The target was the sporulation transcriptional regulator SpoIIID: MKGIVEERAIKLGEYIVENKYTVRKAAAKFGISKSTVHKDVTDRLKTINPWLYREVGRVLEQNKQERHMRGGEATRQKYMHIKG

The starting binder was a nanobody, numbered sequentially along its chain: QVQLVESGGGSVQAGGSLRLSCVASGDIFSIYGMGWFRQAPGKEREGVAALLAASEITYYADSVKGRFTVSLDNAKNTVYLQMNSLKPEDTALYYCAARRNYPRNKLGPEYYDYWGQGTQVTVSA

This is the structural model for those sequences.
């Protein structure tokens, strides 16, 4: 069984991937610090669920690159596709 | 190491409803996603509905959206598929499945590690 911190890391990872959240947005959503989010989805998630860890990494890198291009627009279009 | 047991299948007339259940046991803490799949005779197995075990975010095949609902009861380690407005085309053997990975396509059967034996759903015109 995963502890409370491990469960949080998994939920953070799932929400980041499915909603294309930044670390800042995820921190606000969960009511925790940005450094806690970063530790959860890098250090903790890597050992808990390597597949989810890799997907979170891809989303965070994509978010960083999209900020350099022209903030937000491509992400909004992709976000509408995720809506289930 | 994970066992999945489906129940709730049966015969129903078009327009009717059925609720399938899938009880998970064994090493269930390694499971991060659950799904329902179906296979009609002569066809390939196809994904119907799936959910993420932690966040309970759900996914549906286009053919069942608005008619089927997948849900999780963590206290009972049970996943449900509520099937409403059933059509003859829904006739199939329905499987519960579980995965440890995190694929982009939550409805791809190739990503699921554990499978139940299936429960038959038959919808007559």
């Amino acid at each position: 069984m995963k502890g409370i911190v491990e469960e949080r890391a998994i939920k953070l990872g799932e929400y980041i991937v499915e909603n294309k959240y930044t670390v800042r947005k995820a921190a606000a959503k969960f009511g925790i610090s940005k450094s806690t989010v970063h530790k959860d989805v890098t250090d903790r998630l890597k050992t808990i669920n390597p597949w989810l860890y890799r997907e979170v990494g891809r989303v965070l890198e994509q978010n960083k690159q999209e900020r350099h291009m022209r903030g937000g627009e491509a992400t909004r279009q992709k976000y509408m596709h995720i809506k289930g | 190491q994970v066992q999945l047991v489906e129940s709730g299948g049966g015969s129903v007339q078009a327009g009717g409803s059925l609720r399938l259940s899938c009880v998970a046991s064994g090493d269930i803490f390694s499971i991060y996603g659950m799904g329902w799949f179906r296979q009609a005779p002569g066809k390939e197995r196809e994904g119907v509905a799936a959910l993420l075990a932690a966040s309970e975010i759900t996914y549906y095949a286009d053919s069942v959206k608005g008619r089927f609902t997948v849900s999780l009861d963590n206290a009972k380690n049970t996943v449900y598929l509520q099937m409403n407005s059933l059509k003859p085309e829904d006739t199939a053997l329905y499987y519960c499945a579980a995965r440890r990975n995190y694929p982009r396509n939550k409805l791809g059967p190739e990503y699921y590690d554990y499978w139940g034996q299936g429960t038959q759903v038959t919808v007559s015109a």

All structures and effects on binding below are a model's presumably reasonable guesses, not measurements.

The first trial, Y32M/A54I, was predicted to bind more tightly than the starting design. In CDR1, Tyr32 had rested against the target's Lys2, Ile10 and Asn49, of which Met32 kept only Asn49. In CDR2, however, Ile54 reached target Ile10 and Lys11, which alanine had only grazed, and CDR3's Arg100 gained a backbone hydrogen bond to Asn49. Better nonpolar coverage may have outweighed the loss. This design became the baseline.

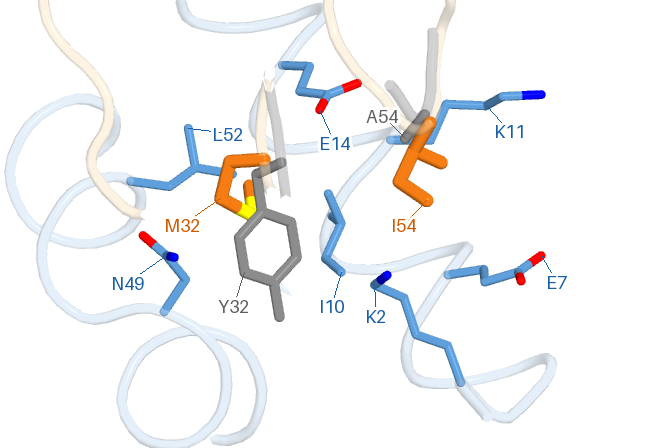
Y32M/A54I near target Lys2, Ile10, Lys11 and Asn49, with old side chains gray, new ones orange and target residues blue. Only one of the repeated predictions is pictured each time, with dashes for its possible hydrogen bonds; only those that persist from model to model count as bonds in the text.

With L52V/S55Y, both in CDR2, computed binding went down sharply. The binder's Leu52 had touched target Glu14, while Ser55 had hydrogen-bonded to Glu14 through both backbone and side chain and lain against Tyr15. The variant could not be placed reliably, perhaps because tyrosine was too bulky for the serine's site.

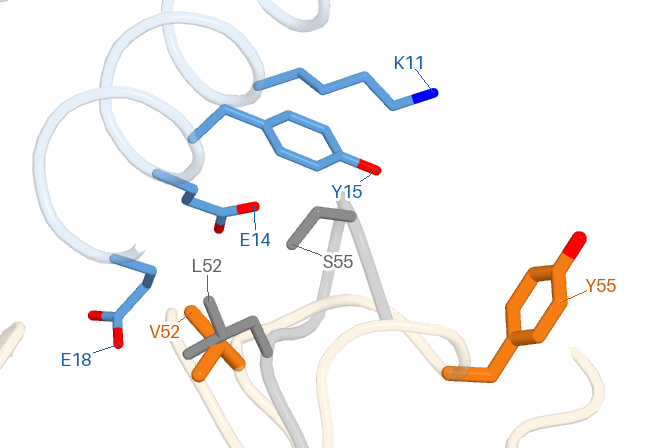
L52V/S55Y laid onto the baseline pose, near target Glu14, Tyr15 and Glu18.

S55I/Y59T was strongly disfavored by the calculation, and its position on the target was uncertain. Isoleucine had no hydroxyl to offer target Glu14, and threonine was probably too short to reach Glu18, which CDR2's Tyr59 had touched and hydrogen-bonded.

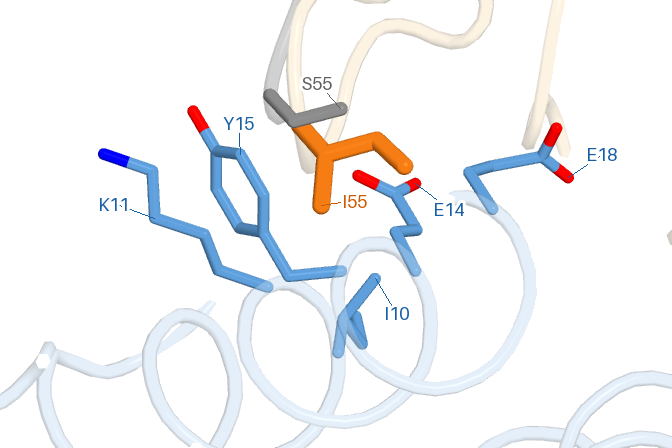
S55I laid onto the baseline pose, near target Glu14 and Tyr15.

The modelled interface deteriorated with L52A/I54A. Ala52 hardly reached target Glu14, Ala54 kept Ile10 but lost Lys11, and the binder shifted. Trimming both side chains presumably left CDR2 too little surface against the target helix.

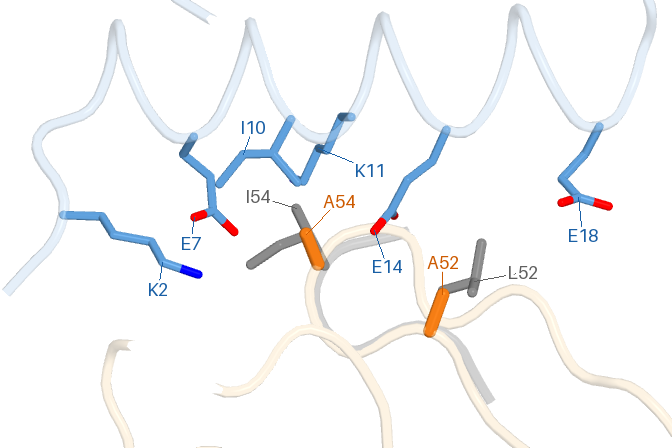
L52A/I54A near target Ile10, Lys11 and Glu14.

F29V/Y59F was predicted to be beneficial. In CDR1, Phe29 had touched target Met1 and made a backbone hydrogen bond to Lys2, whereas Val29 only brushed them. Phe59 stayed against Glu18 without the tyrosine's hydrogen bond. These losses did not explain the gain, but suggested that neither interaction was essential. Both replacements entered the baseline.

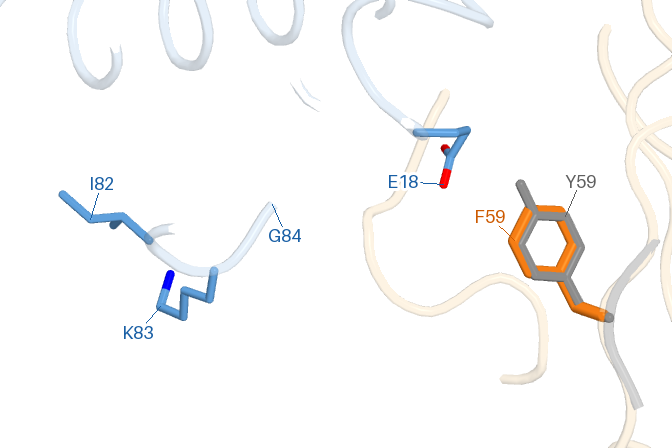
Y59F beside target Glu18.

N101I/Y102I, in CDR3, was predicted to bind much more weakly. Asn101 had leaned on target Trp51. Tyr102 had bridged two target helices, touching Glu14 and Val17 on one and Trp51, Leu52 and Glu55 on the other, while hydrogen-bonding to Glu18. No dependable placement emerged, plausibly because isoleucine could supply neither the broad ring nor its hydroxyl.

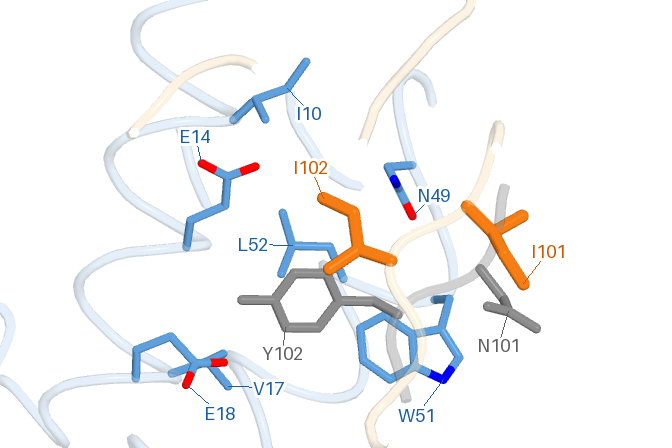
N101I/Y102I among target Glu14, Val17, Glu18, Trp51 and Leu52.

For F59Y/N101E, computed binding fell steeply. Yet Tyr59 regained its hydrogen bond to target Glu18, Glu101 still touched Trp51, and Val29 settled against Met1, so the contacts offered no explanation. Since earlier baselines had tolerated Tyr59, a new negative charge near the target's glutamates was the likelier cause.

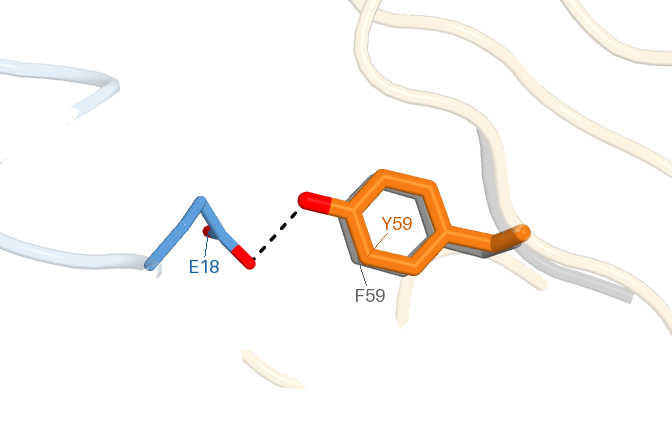
F59Y beside target Glu18.

The calculation disfavored M32Y/N101Q/R104S. Tyr32 and Gln101 kept their predecessors' contacts with target Asn49 and Trp51, respectively. In CDR3, Arg104 had formed a salt bridge with Glu55 and lain against the like-charged Arg58, but serine made no lasting contact. Arg100's hydrogen bond to Asn49 also disappeared, and either loss could have mattered.

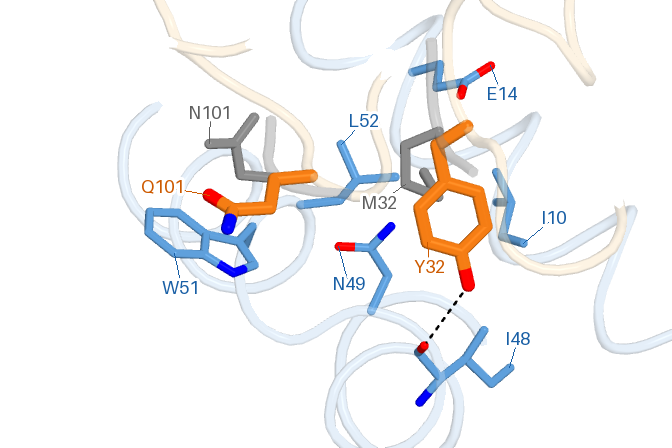
M32Y/N101Q near target Asn49 and Trp51.

R100P/R104G was predicted to be highly deleterious, with no trustworthy binding arrangement. Glycine removed the salt bridge to target Glu55, while proline may have distorted the backbone through which Arg100 had bonded to Asn49.

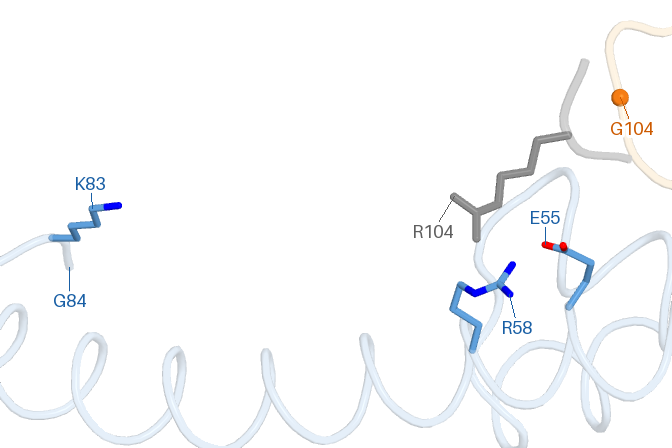
R104G near target Glu55 and Arg58.

The modelled interface deteriorated badly with R100T/Y102P, leaving the binder's location in doubt. Threonine could in principle have kept the backbone bond to target Asn49. Proline, however, could not span Val17 and Trp51 as Tyr102 had, making it the more plausible cause.

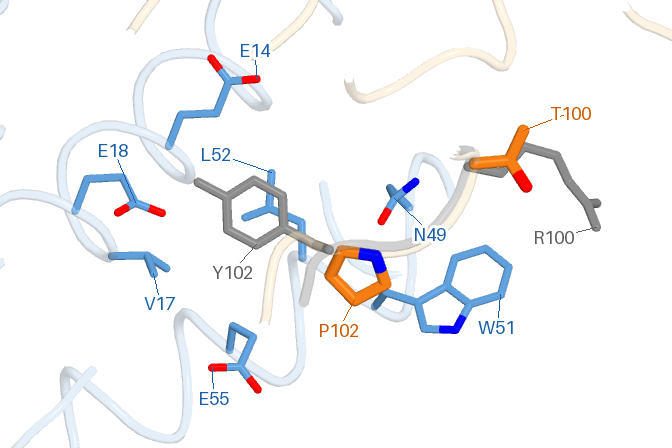
R100T/Y102P laid onto the baseline pose, near target Val17, Glu18, Asn49 and Trp51.

S30T/N101L/Y102F was predicted to bind far more weakly. CDR1 position 30 made no stable contact with either side chain, and Leu101 still touched target Trp51. Phe102 kept most of the tyrosine's neighbors but lost Trp51 and the hydrogen bond to Glu18, and Arg100's bond to Asn49 vanished. This suggested a role for the Tyr102 hydroxyl, although the trial did not isolate it.

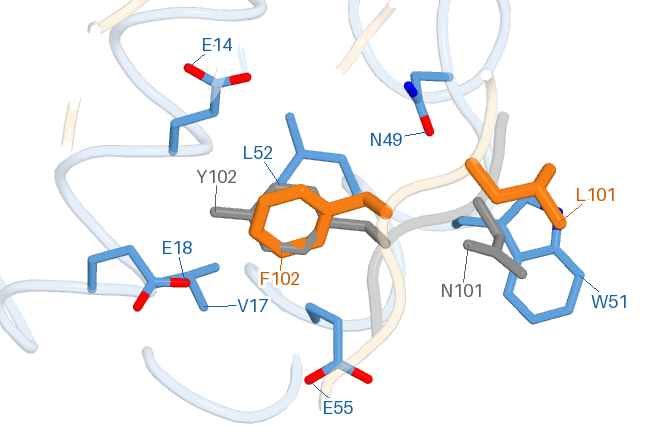
N101L/Y102F near target Val17, Glu18, Trp51 and Glu55.

M32H/L52N sent computed binding down markedly, and the model could not settle on a complex. Met32 had touched target Asn49, and the binder's Leu52 had by now lain against both Glu14 and Glu18. The more polar replacements may have been costlier to shield from water.

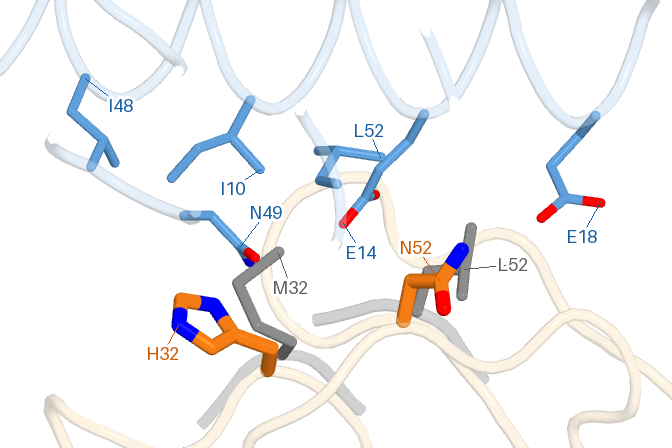
M32H/L52N near target Glu14, Glu18 and Asn49.

S55Y/N101H was heavily disfavored by the calculation and gave no reliable placement. Histidine's effect beside target Trp51 therefore could not be read. As in the earlier trials at position 55, a large side chain had replaced the serine bonded to Glu14, consistent with a need for something small and polar.

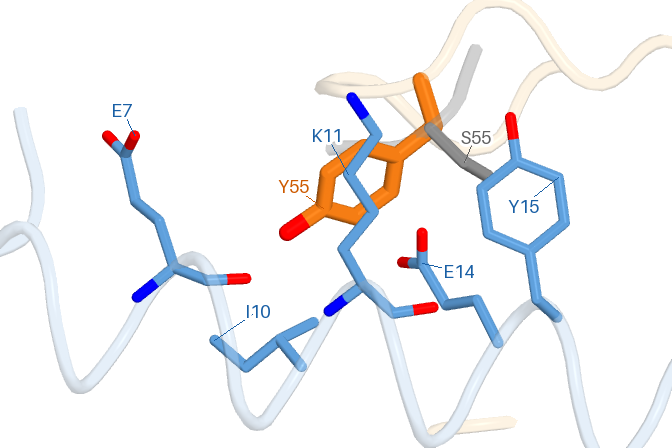
S55Y laid onto the baseline pose, near target Lys11, Glu14 and Tyr15.

I54K/I57K, in CDR2, was predicted to be deleterious. Lys54 kept target Ile10 and gained a backbone hydrogen bond to Glu14, but lost Lys11. Ile57 had covered Tyr15 and Glu18, whereas Lys57 touched only Glu18, and Phe59 lost that glutamate. Neither lysine formed a salt bridge, so nonpolar contact was apparently surrendered for little return.

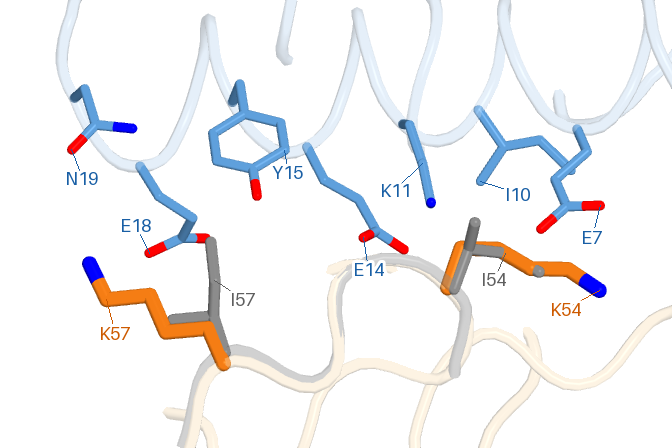
I54K/I57K near target Ile10, Lys11, Glu14, Tyr15 and Glu18.

V29Y/I54E was predicted to bind much more weakly, and its docking was uncertain. Val29 had scarcely met target Met1 and Lys2, so it had little to lose. Glu54 would have put a charge against nonpolar Ile10 and near Glu7 and Glu14, a probable mismatch.

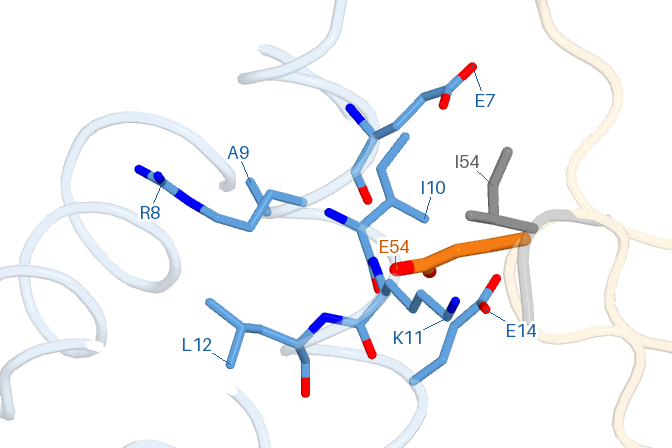
I54E laid onto the baseline pose, near target Glu7, Ile10, Lys11 and Glu14.

With L52P/Y102G/R104P, the modelled interface deteriorated severely, and no credible arrangement remained. The replacements removed the leucine against target Glu14 and Glu18, the tyrosine between the helices and the salt bridge to Glu55. The prolines may also have reshaped both loops.

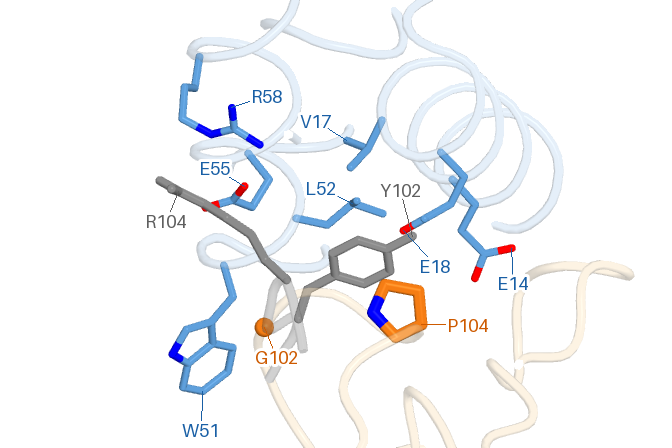
Y102G/R104P laid onto the baseline pose, near target Val17, Glu18, Trp51, Glu55 and Arg58.

Computed binding dropped a long way with F59Y/K106D, and the binder could not be positioned with any certainty. CDR3's Lys106 had formed a salt bridge with target Glu18. Aspartate would have turned attraction into repulsion, a likelier cause than restoring tyrosine beside the same glutamate.

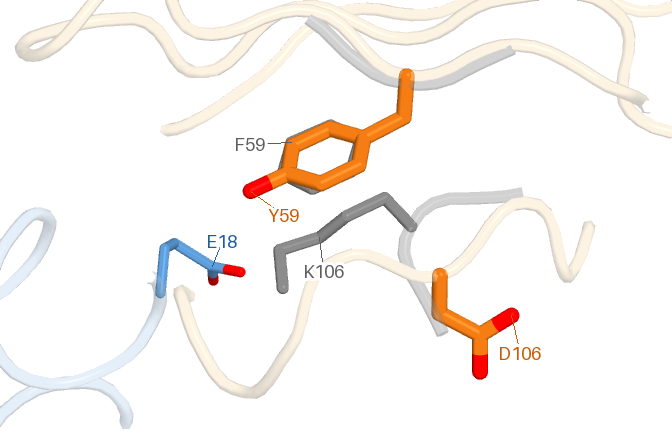
F59Y/K106D laid onto the baseline pose, beside target Glu18.

R100V/Y102R was predicted to be strongly deleterious, again without a well-defined complex. Whether Val100 kept the backbone bond to target Asn49 was thus unknown. Arginine might have suited the glutamates around position 102, but probably could not replace a ring against Val17, Trp51 and Leu52.

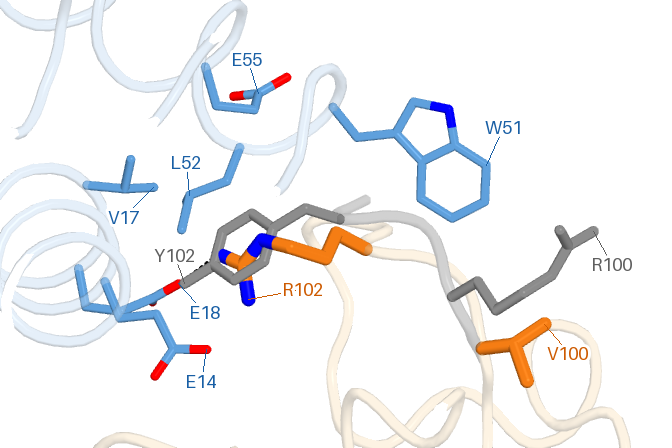
R100V/Y102R among target Glu14, Val17, Glu18, Trp51 and Glu55.

The modelled interface improved with V29D/M32Y/I54Y. Where valine had been marginal, Asp29 lay against target Met1, hydrogen-bonded to its backbone and made a backbone hydrogen bond to Lys2. Tyr32 kept Asn49, added Lys2, Ile10 and Ile48, and hydrogen-bonded to Lys2 and the Ile48 backbone. Tyr54 kept Ile10 and exchanged Lys11 for Lys2 and Glu7. Tyr32 had reached only Asn49 in the M32Y/N101Q/R104S trial, so these replacements may have cooperated around the target's N-terminus. All were kept.

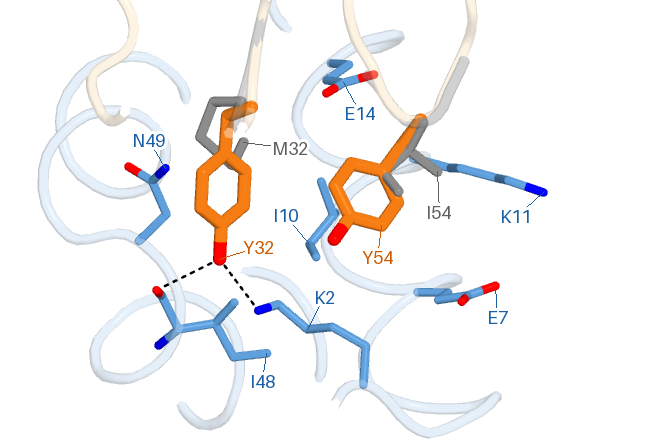
M32Y/I54Y near target Lys2, Glu7, Ile10, Ile48 and Asn49.

That last design was the best overall. It differed from the start by F29D/A54Y/Y59F, had a confidently modelled interface and was predicted to bind far more tightly.

Its sequence was: QVQLVESGGGSVQAGGSLRLSCVASGDIDSIYGMGWFRQAPGKEREGVAALLAYSEITFYADSVKGRFTVSLDNAKNTVYLQMNSLKPEDTALYYCAARRNYPRNKLGPEYYDYWGQGTQVTVSA

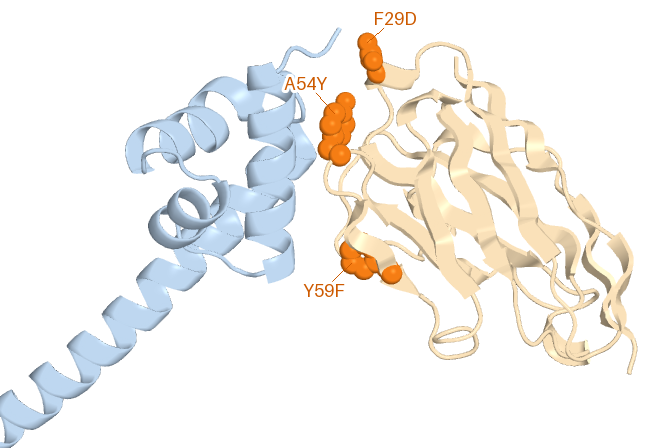
The final complex, with the target pale blue, the binder pale orange and side chains differing from the start as orange spheres.

Although replacements were always tested in groups, the predictions favored a consistent pattern. In CDR3, they favored Tyr102, with its ring between the target helices and its hydroxyl at Glu18, and positive side chains at 104 and 106 to pair with Glu55 and Glu18. Asn101 against Trp51 and the backbone bond from Arg100 to Asn49 completed that loop.

In CDR2, the predictions favored small, polar Ser55 at target Glu14, surrounded by larger uncharged side chains: Leu52 over Glu14 and Glu18, isoleucine or tyrosine at 54 over Ile10, Ile57 against Tyr15 and an aromatic ring at 59 against Glu18. In CDR1, they favored Asp29 and Tyr32, alongside Tyr54, to hold the target's N-terminus.

The calculation disfavored variants that replaced Tyr102 or binder Leu52, enlarged Ser55, removed either salt bridge, introduced prolines into the loops, put lysines at 54 and 57, or placed acidic side chains at 54, 101 or 106, near the target's glutamate-rich face.